Minibinder variants against the molybdopterin synthase sulfur carrier subunit

A loop tyrosine, with several binder side chains gathered around it, marked the site on the target, the molybdopterin synthase sulfur carrier subunit from leotiomyceta. The binder was a helical design of 63 residues. All structures and all rises or falls in binding were computed, and none was checked by experiment.

Target sequence: MTQPPQTFQIHYFAAASSYTQRETESLPAPTTLSRLFPILEDKYPGIRERVLSSCSVALGGEYVDVDLDSGEGEGEGKDTVIAPGDEVAIIPPVSSG

Starting binder: QNLSPAQAERPYRIFARFAMSKLRKTGDRREVIAYMEEFMMTLRREGRYDLYRRLMALKREVQ

A model of the two together, with the target as the first chain:
């Protein structure tokens, strides 16, 4: 008996796309918003400091109005589940930051 | 109107939903317009003029 891997899609914009050398990829699901940035850092060393610290994140087309880079595990939005089939977007700011 | 590959362009669709969601949640029209303008420049640079025009129309509705 076989099951396809459960994944979510992540979309990288602007500098995030340049850093990862990808526009999109699949990552293992389920996971959580609080785990997202550590997972990306493991895969793309330096991405938290160079890209993610100033970016906006969208989940399922919704802007995530929570600071995911603070390092704190607290906050209602940080434990939000990213389910199989979900879409996430990493959108750097229009200004340097 | 047949917009098969261009209309199904996933990064454009994801960006547009994000922009409208950010506008609803923050109310910061000027910031959202700035995001749209930067992505419009990217679309133009990549020769995606149909998506450029679609985003311009969306930006006009935000203004």
């Amino acid at each position: 008996m076989t099951q396809p891997p459960q994944t979510f899609q992540i979309h990288y914009f602007a500098a995030a796309s340049s850093y990862t050398q990808r526009e999109t990829e699949s990552l293992p699901a389920p996971t959580t918003l609080s785990r997202l940035f550590p997972i990306l850092e493991d895969k793309y060393p330096g991405i938290r400091e160079r890209v993610l610290s100033s970016c906006s994140v969208a989940l399922g087309g919704e802007y995530v109005d929570v600071d995911l880079d603070s390092g704190e595990g607290e906050g209602e939005g940080k434990d939000t589940v990213i389910a199989p089939g979900d879409e996430v977007a990493i959108i750097p700011p229009v200004s340097s930051g | 109107q047949n917009l098969s590959p261009a209309q199904a362009e996933r990064p454009y669709r994801i960006f547009a939903r994000f922009a409208m969601s950010k506008l609803r949640k923050t109310g910061d029209r000027r910031e959202v317009i700035a995001y749209m303008e930067e992505f419009m420049m990217t679309l133009r640079r990549e020769g995606r003029y149909d998506l450029y025009r679609r985003l311009m129309a969306l930006k006009r509705e935000v203004q």

The binder's first helix lay across target strand residues H11, F13, A58, E87 and I91 and alongside the loop bearing E62 and that tyrosine, Y63. Its second helix reached target F13 and V94. Each mutant was made from the best design so far and compared with it, and edits were carried forward only where stated.

K to Y at position 22 with T to E at position 26 ranked lower. Both new side chains stayed against target Y63, whose hydrogen bond passed from binder position 22 to 26. Binder R24 lost its salt bridge to target E62, perhaps because a less positive helix suited this acidic loop poorly.

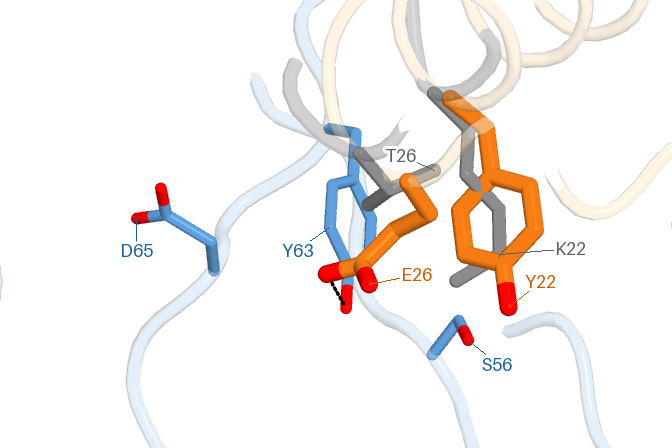
K to Y at position 22 and T to E at position 26 near target S56, Y63 and D65, with old side chains gray, new ones orange and target residues blue. Throughout, dashed lines are the polar contacts of just the one model drawn; the text counts only contacts that most of the models share.

With F to I at position 18 and F to R at position 39, computed binding fell sharply. Binder F18 had nestled among target S56, A58, Y63 and I91, and binder F39 had rested on target F13. The mutant could not be placed reliably, and the loss of either ring could have been responsible.

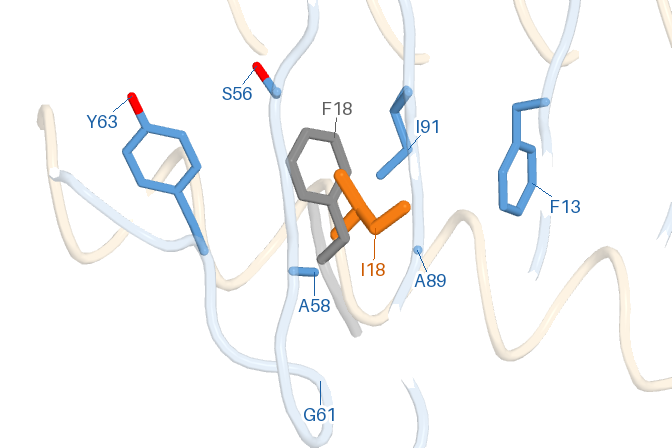
F to I at position 18, laid onto the earlier design's pose, with target A58, Y63 and I91.

F to I at position 15 plus F to Y at position 18 was far inferior by the score. No dependable complex emerged. The edits took a ring away from target F13 and added a hydroxyl near the nonpolar target A58 and I91, either of which may have spoiled the fit.

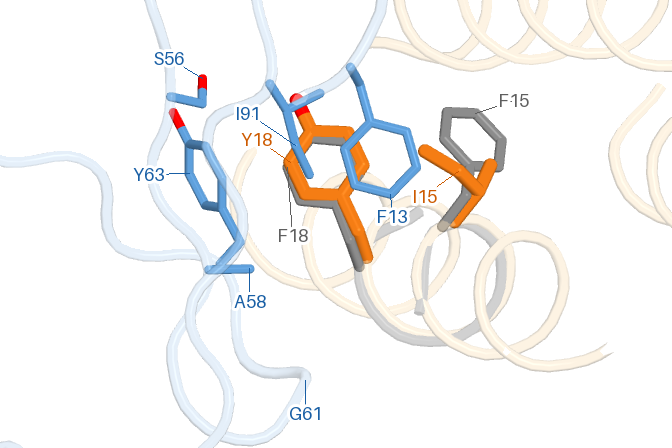
F to I at position 15 and F to Y at position 18, with target F13, A58, Y63 and I91.

The mutant with R to D at position 10 and S to D at position 21 underperformed in silico. Binder R10 had touched target H11 and paired with E87, whereas D10 held no lasting contact. Binder D21 kept the serine's hydrogen bond to the target Y63 backbone but not the one to E62, which also lost its salt bridge with binder R24. Both new carboxylates probably met repulsion from these glutamates.

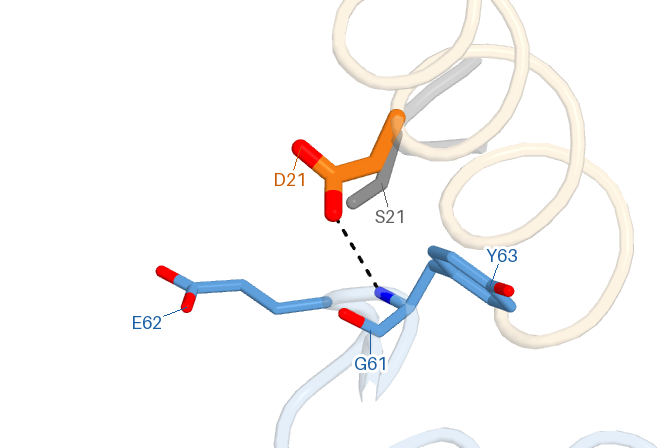
S to D at position 21 beside target G61, E62 and Y63.

S to I at position 21, made alone, ranked far lower. The serine had hydrogen-bonded to target E62 and the Y63 backbone, and the mutant had no reliable binding position. Isoleucine lacks a hydroxyl and was probably too bulky for so close an approach to the loop.

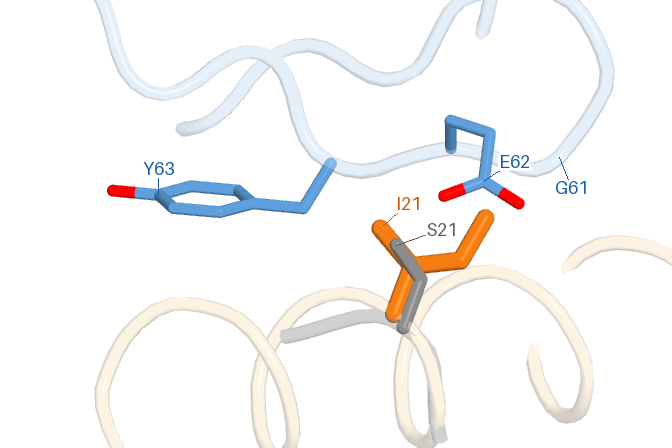
S to I at position 21, overlaid on the earlier design's pose, with target G61, E62 and Y63.

Computed binding went down with R to E at position 13 and F to M at position 18. Position 13 made no steady contact in either form. Binder M18 still met target A58, Y63 and I91, lost S56 and gained a backbone hydrogen bond with G61, while binder F15 newly reached target I91. A flexible nonpolar chain seemed to replace the ring in part, although the two edits were not separated.

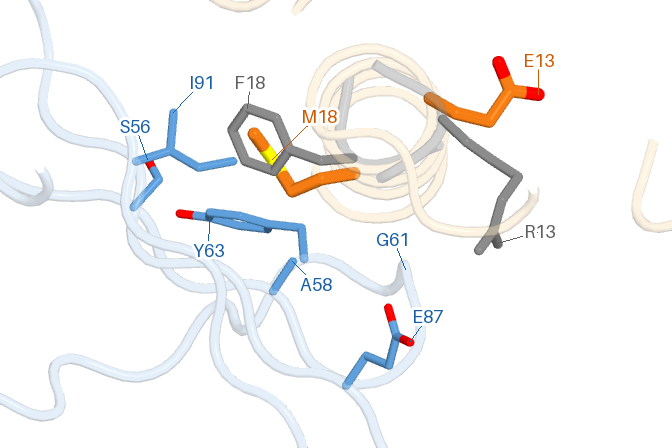
R to E at position 13 and F to M at position 18, with target A58, Y63, E87 and I91.

K to R at position 22 combined with E to R at position 38 underperformed heavily in silico. Binder K22 had hydrogen-bonded to target Y63, and binder E38 had lain against target V94. With no trustworthy placement for the mutant, the contacts could not explain the drop.

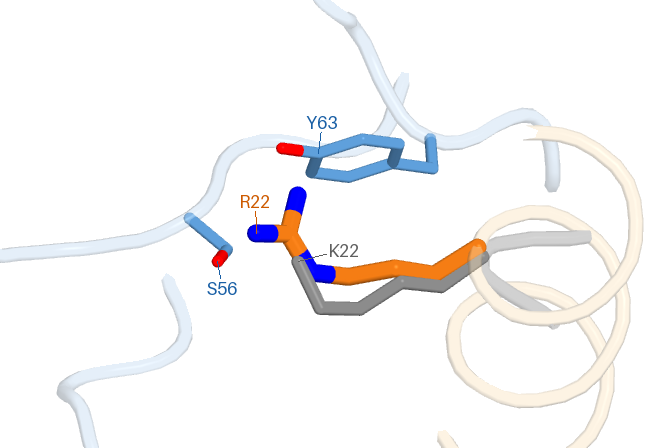
K to R at position 22, laid onto the earlier design's pose, with target S56 and Y63.

F to I at position 18, this time alone, ranked far lower. The binder again lacked a convincing position, so this edit was damaging even without the arginine at position 39. The shorter, branched side chain probably could not span the surface that phenylalanine covered between target S56, A58, Y63 and I91.

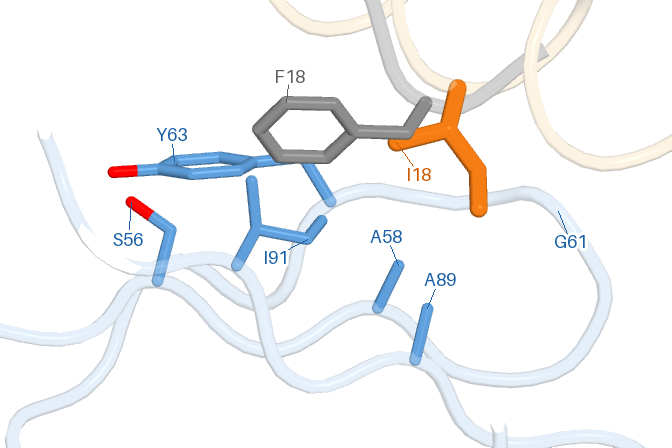
F to I at position 18 among target S56, A58, Y63 and I91.

R to A at position 17 with K to R at position 22 left computed binding about level. Binder A17 still touched target G61 but gave up the hydrogen bond to the G60 backbone. Binder R22 stayed on target Y63 and hydrogen-bonded to S56 instead, while binder T26 slipped off Y63. The tolerance of R22 here suggested, without proving, that the arginine at position 38 had caused the earlier drop.

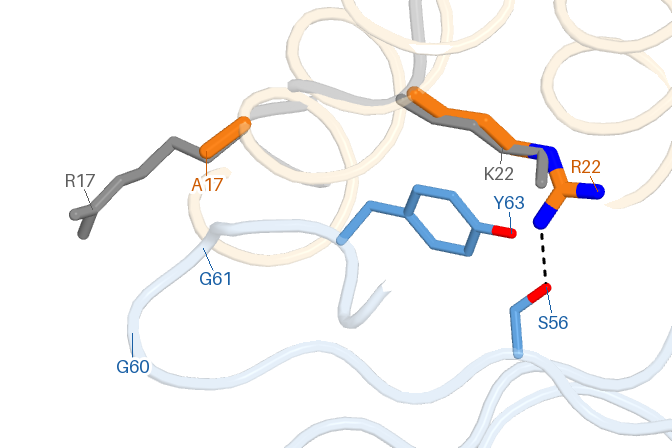
R to A at position 17 and K to R at position 22, with target S56, G60, G61 and Y63.

F to Y at position 39 outperformed the starting design in silico and was carried forward. Both rings rested on target F13, and the contacts did not explain the gain. Tyrosine preserves aromatic packing, and its hydroxyl may have suited a partly exposed position.

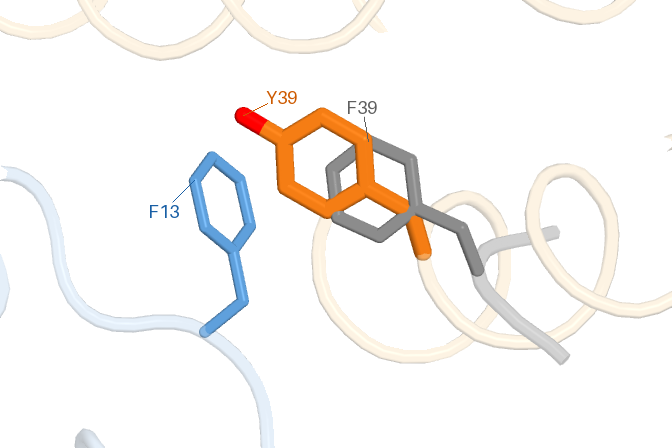
F to Y at position 39 next to target F13.

R to P at position 24 was inferior by the score. The arginine's salt bridge to target E62 vanished, and proline made no stable contact. Binder S21 and K25 also lost their bonds to E62, and K25 its hydrogen bond to the target Y63 backbone. Proline lacks the amide hydrogen that a helix needs, so local distortion plausibly spread the damage.

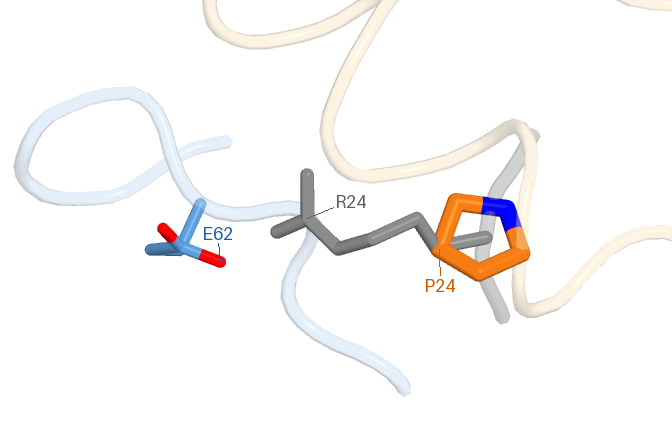
R to P at position 24 with target E62.

With T to F at position 26 and R to E at position 60, computed binding went up, and both edits were kept. Binder F26 offered target Y63 a ring in place of a small polar side chain, which may have outweighed the lost bonds from binder K22 to Y63 and from binder K25 to target E62. Position 60, on the third helix, made no steady contact, but an effect of its charge could not be excluded.

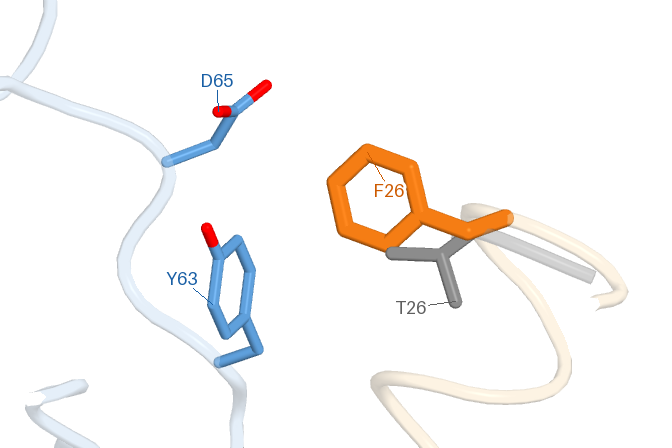
T to F at position 26 with target Y63 and D65.

Y to I at position 35 together with E to A at position 46 ranked far below the best design so far. Binder Y35 had covered target I91, P93 and V94, whereas I35 only grazed I91 and V94. Binder A46 removed a like charge near target E23, but binder L3 lost its contact there. Poor packing by isoleucine, which branches close to the helix backbone, was one possible cause.

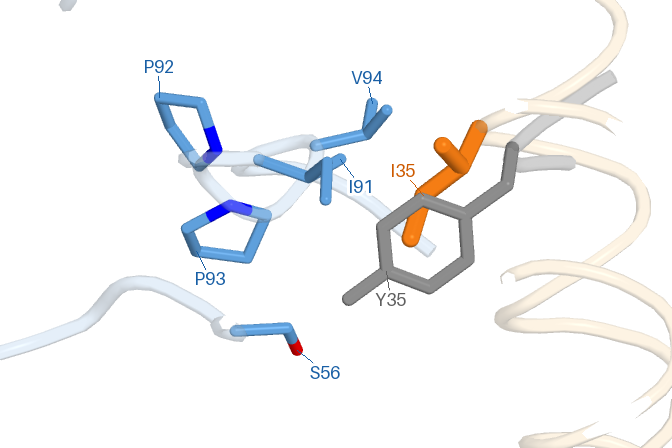
Y to I at position 35 facing target I91, P93 and V94.

Q to S at position 1 together with Y to L at position 35 was superior by the score and became the best design so far. Binder Q1 had merely brushed target Q21, R22 and E23, while S1 hydrogen-bonded to E23. Binder L35 touched only target V94, and binder K22 gained a hydrogen bond to target S56. A ring at position 35 was thus dispensable here, though neither edit could be credited alone.

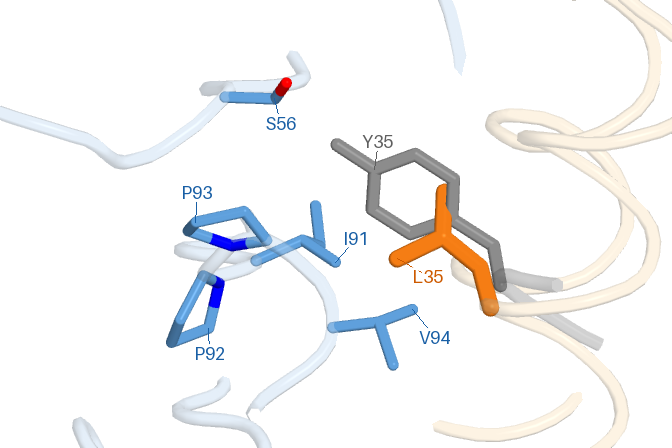
Y to L at position 35 facing target S56, I91, P93 and V94.

Computed binding dropped steeply with F to L at position 15 and S to N at position 21. The mutant could not be positioned with confidence. Leucine may have covered target F13 less well than the ring had, and asparagine may have been too large where serine bonded to target E62 and the Y63 backbone.

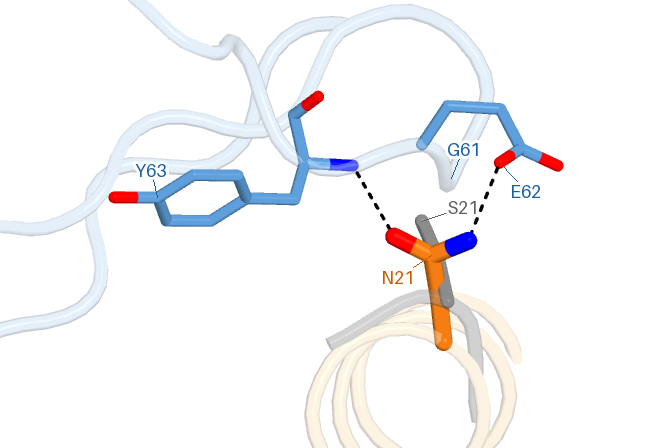
S to N at position 21 beside target G61, E62 and Y63.

R to H at position 10 greatly underperformed in silico. Histidine touched and hydrogen-bonded to target E87 but did not preserve the arginine's salt bridge. Binder I14 also left target H11, and binder K22 lost its bond to target S56. A long, positively charged side chain appeared to matter here.

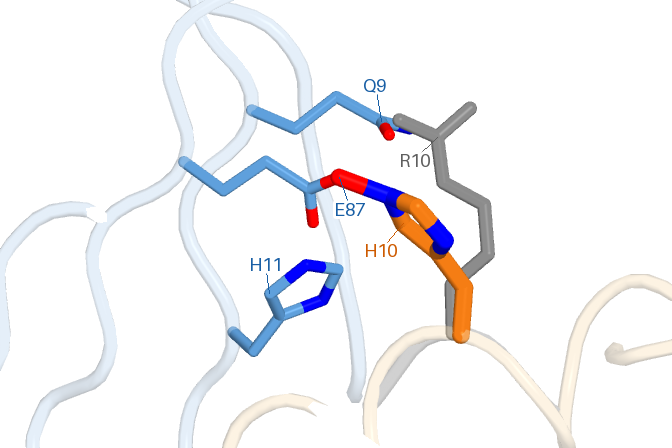
R to H at position 10 with target Q9, H11 and E87.

The best design overall carried S1, F26, L35, Y39 and E60. It ranked far higher than the start, and its interface was predicted with confidence.

Final binder: SNLSPAQAERPYRIFARFAMSKLRKFGDRREVIALMEEYMMTLRREGRYDLYRRLMALKEEVQ

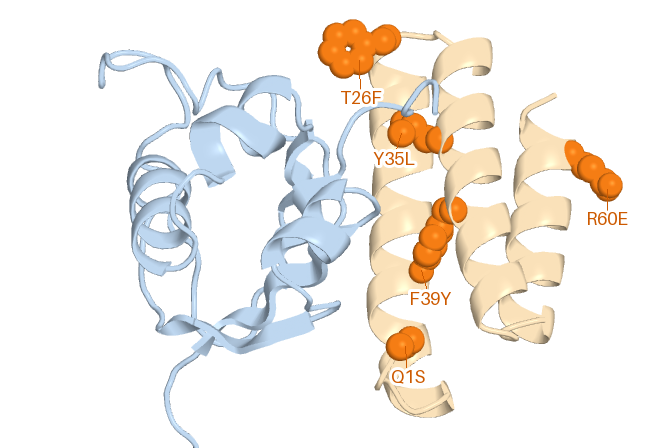
The whole final complex, with the target pale blue, the binder pale orange and side chains that differ from the start as orange spheres.

The predictions favored a binder with phenylalanine at position 18 against target S56, A58, Y63 and I91, a small hydroxyl-bearing serine at 21 against the target's E62 and Y63 loop, and arginines at 10 and 24 paired with target E87 and E62. They also favored aromatic cover for target F13, from binder F15 and Y39. Binder F26 on target Y63, L35 on target V94 and S1 at target E23 were supported only as parts of paired edits. The clearest things to avoid were isoleucine at binder position 18 or 21, histidine at 10 and proline at 24. Paired edits also argued against acidic residues facing target E62 or E87 and against aliphatic replacements for binder F15.